Recognition of a Pleurocapsales thioredoxin by a helical minibinder

The target, a thioredoxin from Pleurocapsales: MSFSKSDSIFRVVSEKTFNQEVLSSAEPILVHFSAPWCGLCRMINPMLNQLQTKQKRPIKIVMINADENFRLANAYRLKNLPTLLLFENGRLAERLDDFNSREGIVATLEKIMLPSTVC

The starting binder, 92 residues long: PSPEEQLMIEKLIEETAQEILIRYRIQYVDIKDNIDKVSKEKIREVMKKVAKDIEKYEKIIEKLKDEEIKRDVSLMVEQFKKILNLLKELLQ

Co-folded model of the target and the binder:
Amino acid sequence: MSFSKSDSIFRVVSEKTFNQEVLSSAEPILVHFSAPWCGLCRMINPMLNQLQTKQKRPIKIVMINADENFRLANAYRLKNLPTLLLFENGRLAERLDDFNSREGIVATLEKIMLPSTVC
Amino acid sequence: PSPEEQLMIEKLIEETAQEILIRYRIQYVDIKDNIDKVSKEKIREVMKKVAKDIEKYEKIIEKLKDEEIKRDVSLMVEQFKKILNLLKELLQ
Repeated sequence: MSFSKSDSIFRVVSEKTFNQEVLSSAEPILVHFSAPWCGLCRMINPMLNQLQTKQKRPIKIVMINADENFRLANAYRLKNLPTLLLFENGRLAERLDDFNSREGIVATLEKIMLPSTVC
Repeated sequence: PSPEEQLMIEKLIEETAQEILIRYRIQYVDIKDNIDKVSKEKIREVMKKVAKDIEKYEKIIEKLKDEEIKRDVSLMVEQFKKILNLLKELLQ
């Protein structure tokens, strides 16, 4: 089971392209581990897209299908979906995988997308 | 149960199915990466557990009321079946 191109608004990355698209990128990359059965993943995609357009610095958002990329999912120790990983200069800078809290989803997503060092 | 309680129960079922699927993915990768150290008996034991969960969730799906939850759980059961087939391939 895989995403169709029409179901994804972000570039799809796999184990084959992860190094080039994420680890070798000079730009911050927000990695969204998702799956077709993940209802919360579907809900946050338009929110992420909207937040991406509002920020002053570029953050590239990519999607990885956890059902199609078992080794990546295990390498980053996924326990649930969605799982968001922010990479900066090829290194994991932030992780968000707890969406069961009563905090607002938008506020939680804004936190991971904000630059950590800009005032 | 009230409609609100029924939806909460069905969301918990969905969350549990997700946790189980992620656990089986981890188990499959661990078995595959250590295939020389894993007995065929252990692989068959895991296959039996996956098959039991497939049967359990197919019955649960028939009873689910929320159509979106029903769709998502059905998709996860298809992933359980794919993992079962991958485990079968390791026995060959």

The site combines loops and helices. The target's loops present W37 and the stretch from R77 to L81, while its helices present R42 and a patch comprising D67, F70, R71 and N74. The binder meets this surface with helices 1 and 3. All structures and binding outcomes here are computed, and none has been checked by experiment. Each design makes one substitution in the binder and is compared with the working design, the best so far, which at first is the starting binder.

Design 1. M76Y replaces a methionine in binder helix 3 that rests against target W37. The predicted affinity of the variant, set against the working design, comes out far behind. No reliable bound arrangement emerges, so the tyrosine's contacts cannot be read. A broad, rigid ring probably fits poorly where the flexible methionine lay. M76 stays.

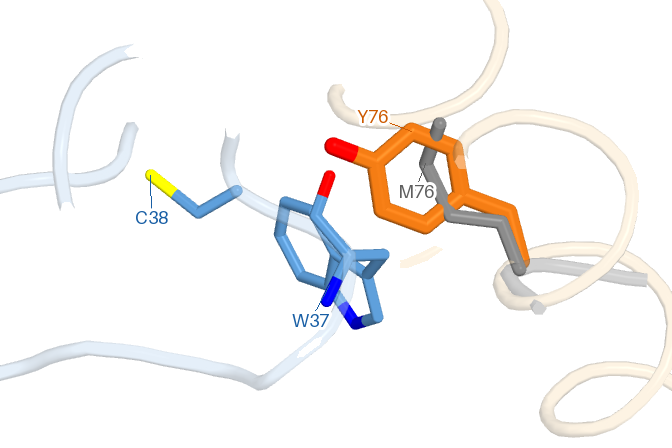
M76Y, laid onto the earlier design's pose near target W37 and C38, with the old side chain gray, the new one orange and target residues blue. The close-ups each come from a single predicted structure, whose polar contacts are dashed; the text counts only contacts that most of the models share.

Design 2. Q18R changes a helix 1 glutamine that touches target W37 and hydrogen-bonds to the backbone of target L81. For the modelled complex, this is an affinity-reducing change. Arginine keeps the W37 contact but lacks the hydrogen bond, and binder I22 parts from target N80. New hydrogen bonds from binder R71 and K82 to the target backbone, at P36 and D67 respectively, do not compensate. A compact, neutral amide may suit this loop better than a long cation. Q18 is retained.

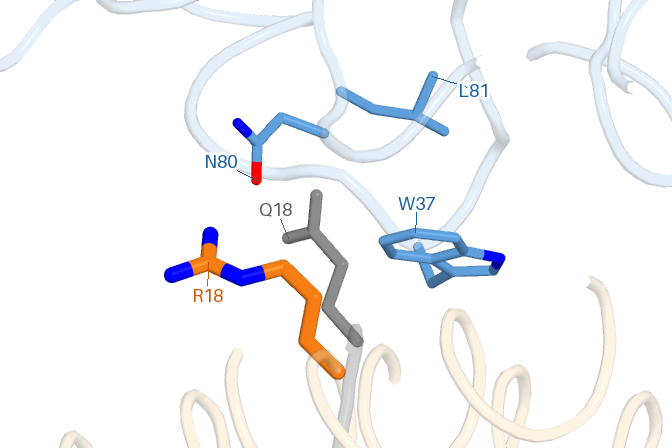
Q18R beside target W37, N80 and L81.

Design 3. I83L alters a helix 3 residue that only grazes target F70. The substitution leaves the binder's predicted hold about as it was. Leucine makes no persistent target contact, and the position seems too peripheral for its branching to matter. It is not carried forward.

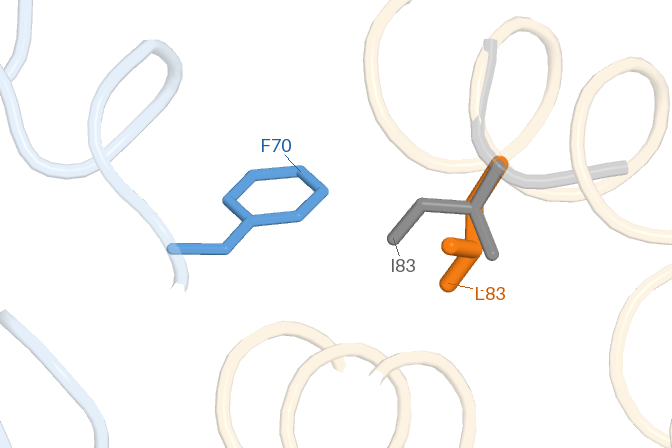
I83L near target F70.

Design 4. R25K shortens a helix 1 side chain that lies against target F70 and A73. The variant shows reduced predicted binding to the target. Lysine still touches F70 and engages target D67 through packing, a salt bridge and a backbone hydrogen bond, but the A73 contact goes, and binder V29 loses target N74. Arginine's flat guanidinium group may cover this patch in a way that charge alone cannot reproduce. R25 stays.

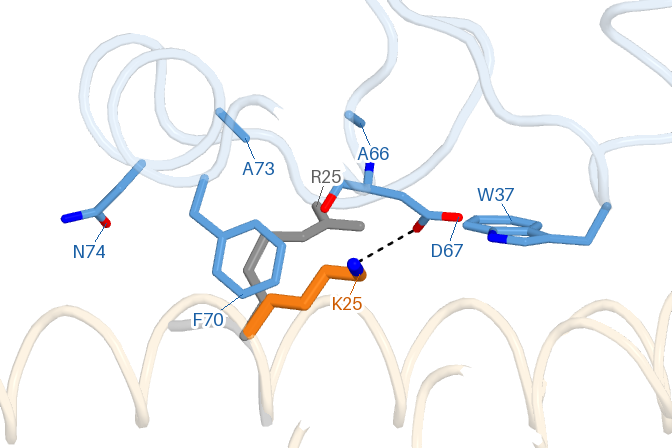
R25K among target D67, F70, A73 and N74.

Design 5. I83M revisits the helix 3 isoleucine at the fringe of target F70. The variant shows essentially unchanged computed binding. Methionine reaches the F70 ring, as does binder L86, but added contact at this edge apparently contributes little. The working design keeps I83.

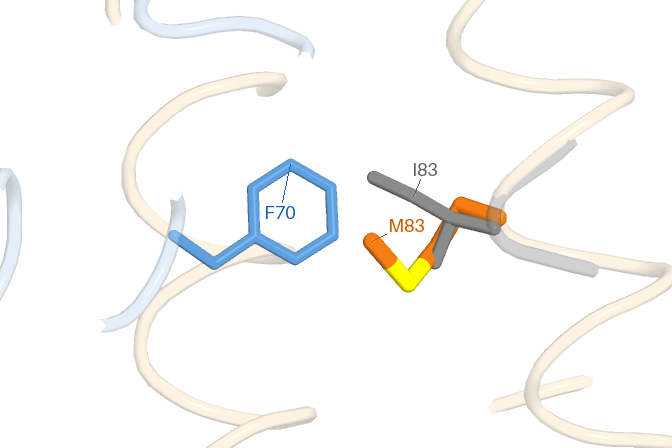
I83M beside target F70.

Design 6. I22L moves the branch point of a helix 1 side chain that contacts target K79 and N80. Its predicted affinity, set against the working design, comes out ahead. Leucine preserves those contacts and also reaches target W37. Branching farther from the backbone probably fills the space between the target's loops better, and leucine generally favors a helix. I22L enters the working design.

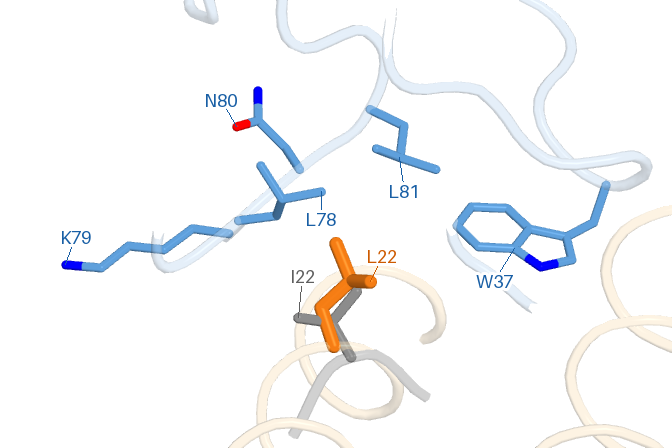
I22L with target W37 and the loop from L78 to L81.

Design 7. D72M replaces a helix 3 aspartate that touches target W37 and forms a salt bridge with target R42. For the binder in complex with the target, this is predicted to be a strongly affinity-reducing change. The variant cannot be placed on the target with any certainty. Losing the charge opposite R42 is a plausible cause, though the longer side chain may also interfere. D72 stays.

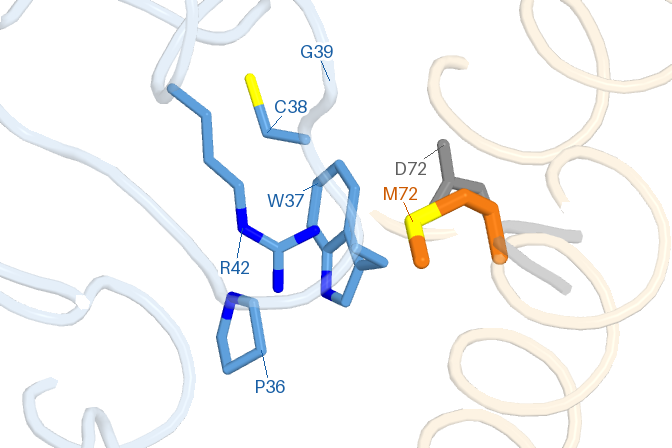
D72M near target P36, W37, C38, G39 and R42.

Design 8. Y28T removes a helix 1 aromatic ring that leans on target F70. The substitution leaves the modelled hold looser than that of the working design. Threonine has no lasting contact with the target, and the salt bridge from binder D33 to target R71 disappears. Contact between the rings probably steadies this end of the helix. Y28 is retained.

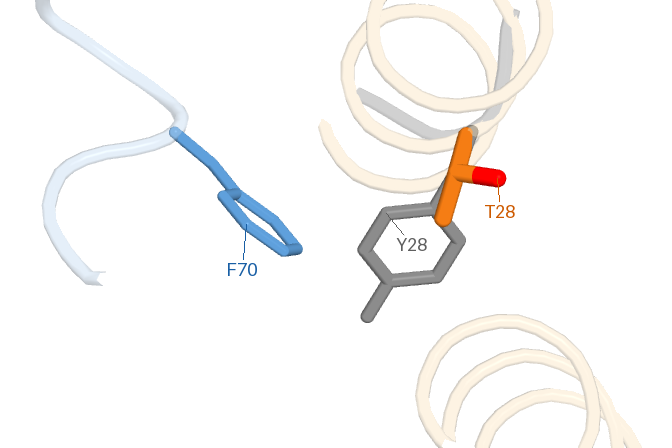
Y28T opposite target F70.

Design 9. K32E reverses the charge of a helix 1 lysine lying near the similarly positive target R71. The variant shows much the same predicted binding to the target. Glutamate does form a salt bridge with that arginine, but water may screen the pairing enough to make it worth little. The substitution is not adopted.

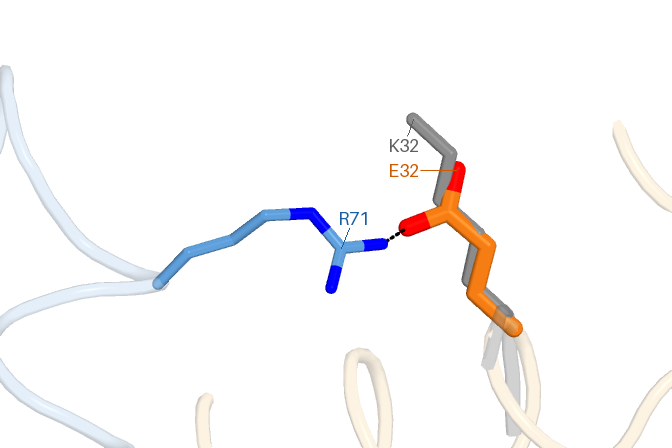
K32E beside target R71.

Design 10. I26G removes a helix 1 side chain that presses against target R77. The variant shows better predicted binding. Glycine itself merely brushes target N74, but its neighbors gain contacts: binder Q18 with target L81, binder L22 with target L78, and binder V29 with target R71. Removing the bulk seems to let the helix settle closer, outweighing glycine's usual cost to helix stability. I26G joins I22L in the working design.

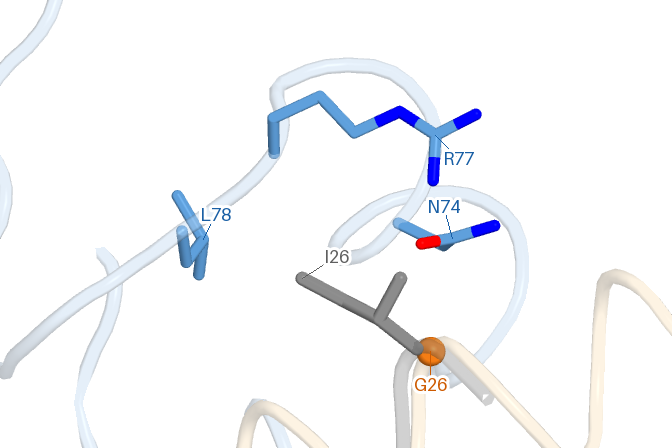
I26G facing target N74, R77 and L78.

Design 11. E45K reverses a charge in helix 2, at a position with no regular target contact. The computed affinity, set against the working design, comes out about even. Lysine also stays clear of the target, which probably explains the indifference, although binder V29 loses its contact with target R71. E45 stays.

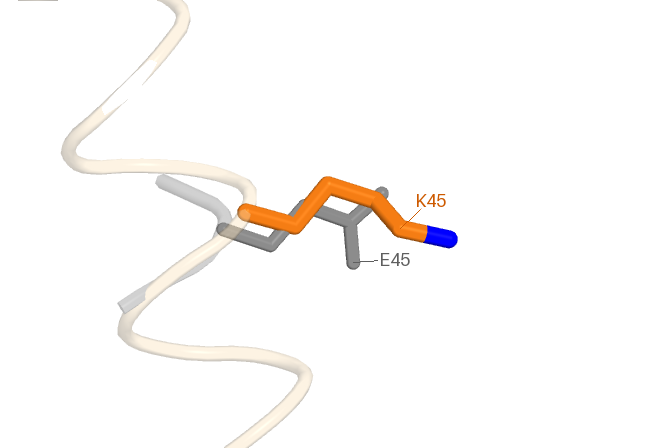
E45K, with no target residue near enough to be drawn.

Design 12. M76L puts a branched aliphatic residue in place of the helix 3 methionine on target W37. In the modelled complex, the change is roughly affinity-neutral. Leucine maintains the W37 contact, and binder I83 gains one with target F70. Binder Q18, however, loses target N80 and L81, including its backbone hydrogen bond. Gains and losses may cancel, which suggests that this bond alone need not explain the Q18R result. M76 is retained.

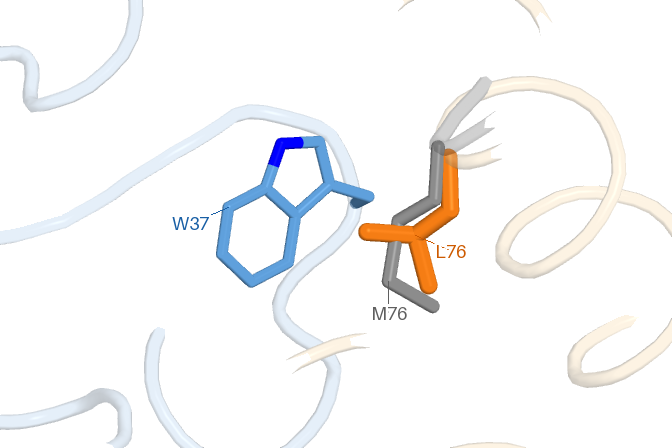
M76L beside target W37.

Design 13. K82M removes the charge from a helix 3 side chain that lies along target F70. It leaves the predicted hold on the target about where it was. Methionine only skims the ring, so neither the charge nor close packing seems important at this position. The working design keeps K82.

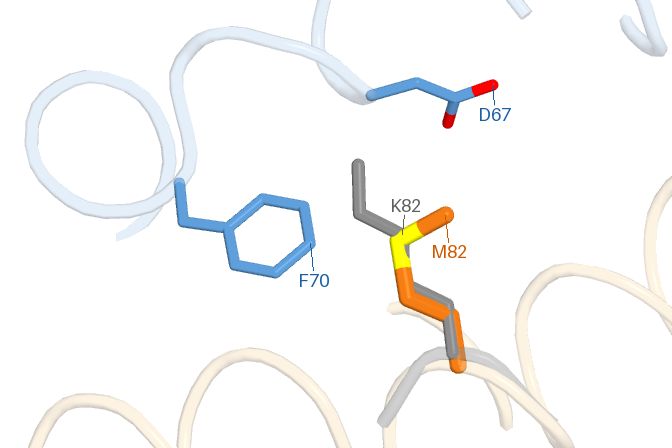
K82M near target D67 and F70.

Design 14. L75M exchanges a helix 3 leucine seated against target P36 and W37. The variant shows practically unchanged computed binding to the target. Methionine preserves those contacts and extends to target M1, a chain end that may be too mobile to offer much. L75 stays.

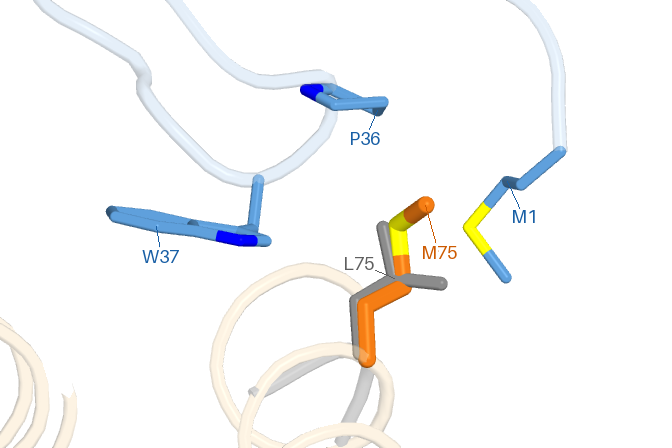
L75M with target M1, P36 and W37.

Design 15. E68A truncates a helix 3 glutamate that forms a salt bridge with target R42. The variant shows predicted binding similar to that of the working design. Alanine does not engage the target, and binder K82 slips off target F70. The bridge appears dispensable, perhaps because binder D72 still pairs with the same arginine. The substitution is not kept.

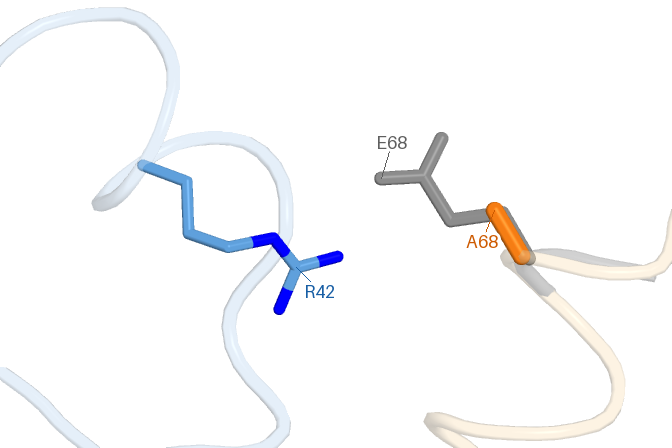
E68A opposite target R42.

Design 16. R71E reverses the charge of the binder's own R71, which sits in helix 3 close to the positive target R42. The variant's expected affinity comes out about level with that of the working design. The like-charge pairing is gone, but glutamate finds no stable target partner, and binder K82 loses target F70. The original repulsion is probably weak. Binder R71 stays.

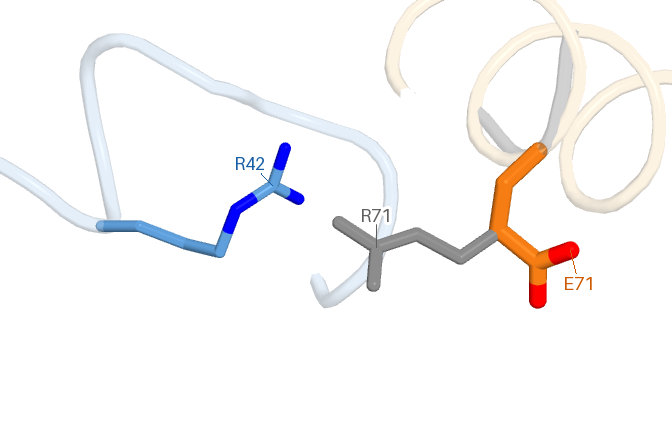
Binder R71E near target R42.

Design 17. M76Y again replaces the helix 3 methionine on target W37, now with I22L and I26G present. For this complex, it is computed to be a sharply affinity-reducing change. Tyrosine touches W37, but binder D72 no longer does, and binder E68 and D72 lose their salt bridges to target R42. The ring seems to wedge this part of helix 3 away from the target, as the smaller leucine does not. M76 is retained.

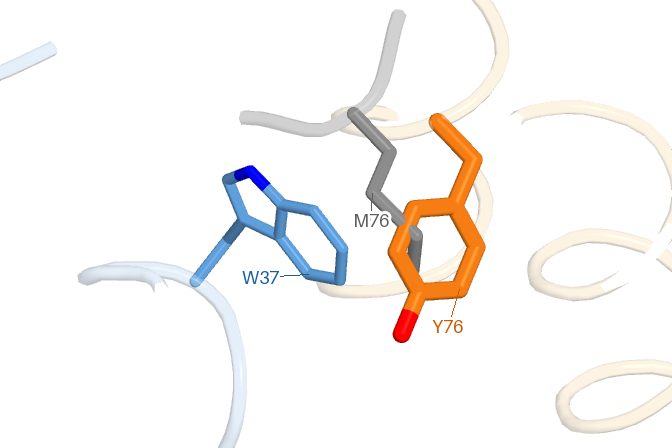
M76Y beside target W37.

Design 18. D72V puts a nonpolar residue of similar size in place of the helix 3 aspartate that meets target W37 and R42. It leaves the predicted hold far looser. Valine still touches W37 but cannot form the salt bridge, while binder L75 loses target P36 and binder K82 loses target F70. Taken with D72M, this suggests that the carboxylate helps position helix 3. D72 stays.

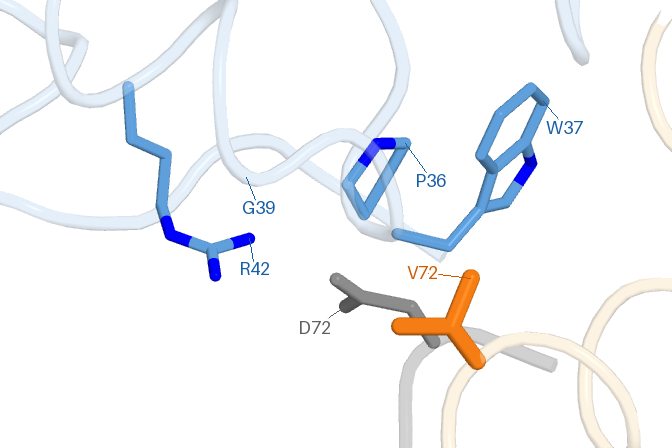
D72V among target P36, W37, G39 and R42.

The best design overall is I22L/I26G, whose predicted binding is far better than that of the starting binder: PSPEEQLMIEKLIEETAQEILLRYRGQYVDIKDNIDKVSKEKIREVMKKVAKDIEKYEKIIEKLKDEEIKRDVSLMVEQFKKILNLLKELLQ

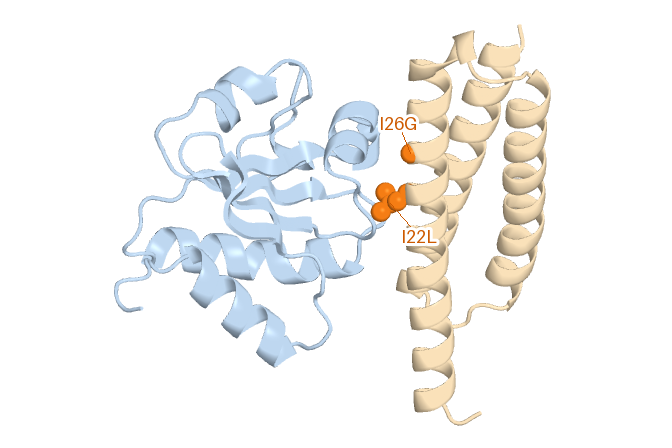
The whole final complex, with the target pale blue, the binder pale orange and the I22L/I26G substitutions as orange spheres.

The predictions favor a binder that surrounds target W37 with closely fitting side chains. In the final complex these are binder Q18 and L21 from helix 1, and D72, L75 and M76 from helix 3. Leucine and methionine serve about equally at binder positions 75 and 76, but tyrosine at 76 is strongly disfavored. Binder position 72 calls for its aspartate, paired with target R42, and nonpolar replacements there should be avoided.

Along binder helix 1, the predictions favor a close approach to the target loop from R77 to L81: glutamine over arginine at 18, leucine over isoleucine at 22, and glycine over isoleucine at 26. Target F70 is best covered by broad, flat groups, with arginine preferred to lysine at binder position 25 and tyrosine to threonine at 28. In the final model, binder R25 also bonds to target A66 and D67, and binder D30 to target N74 and R77, although no design isolates the value of those bonds.

Single charge changes at binder positions 32, 45, 68, 71 and 82 make little predicted difference, as does extra contact from position 83. What the predictions reward is shape complementarity around target W37, F70 and the neighboring loop, with the salt bridge from binder D72 to target R42 kept intact.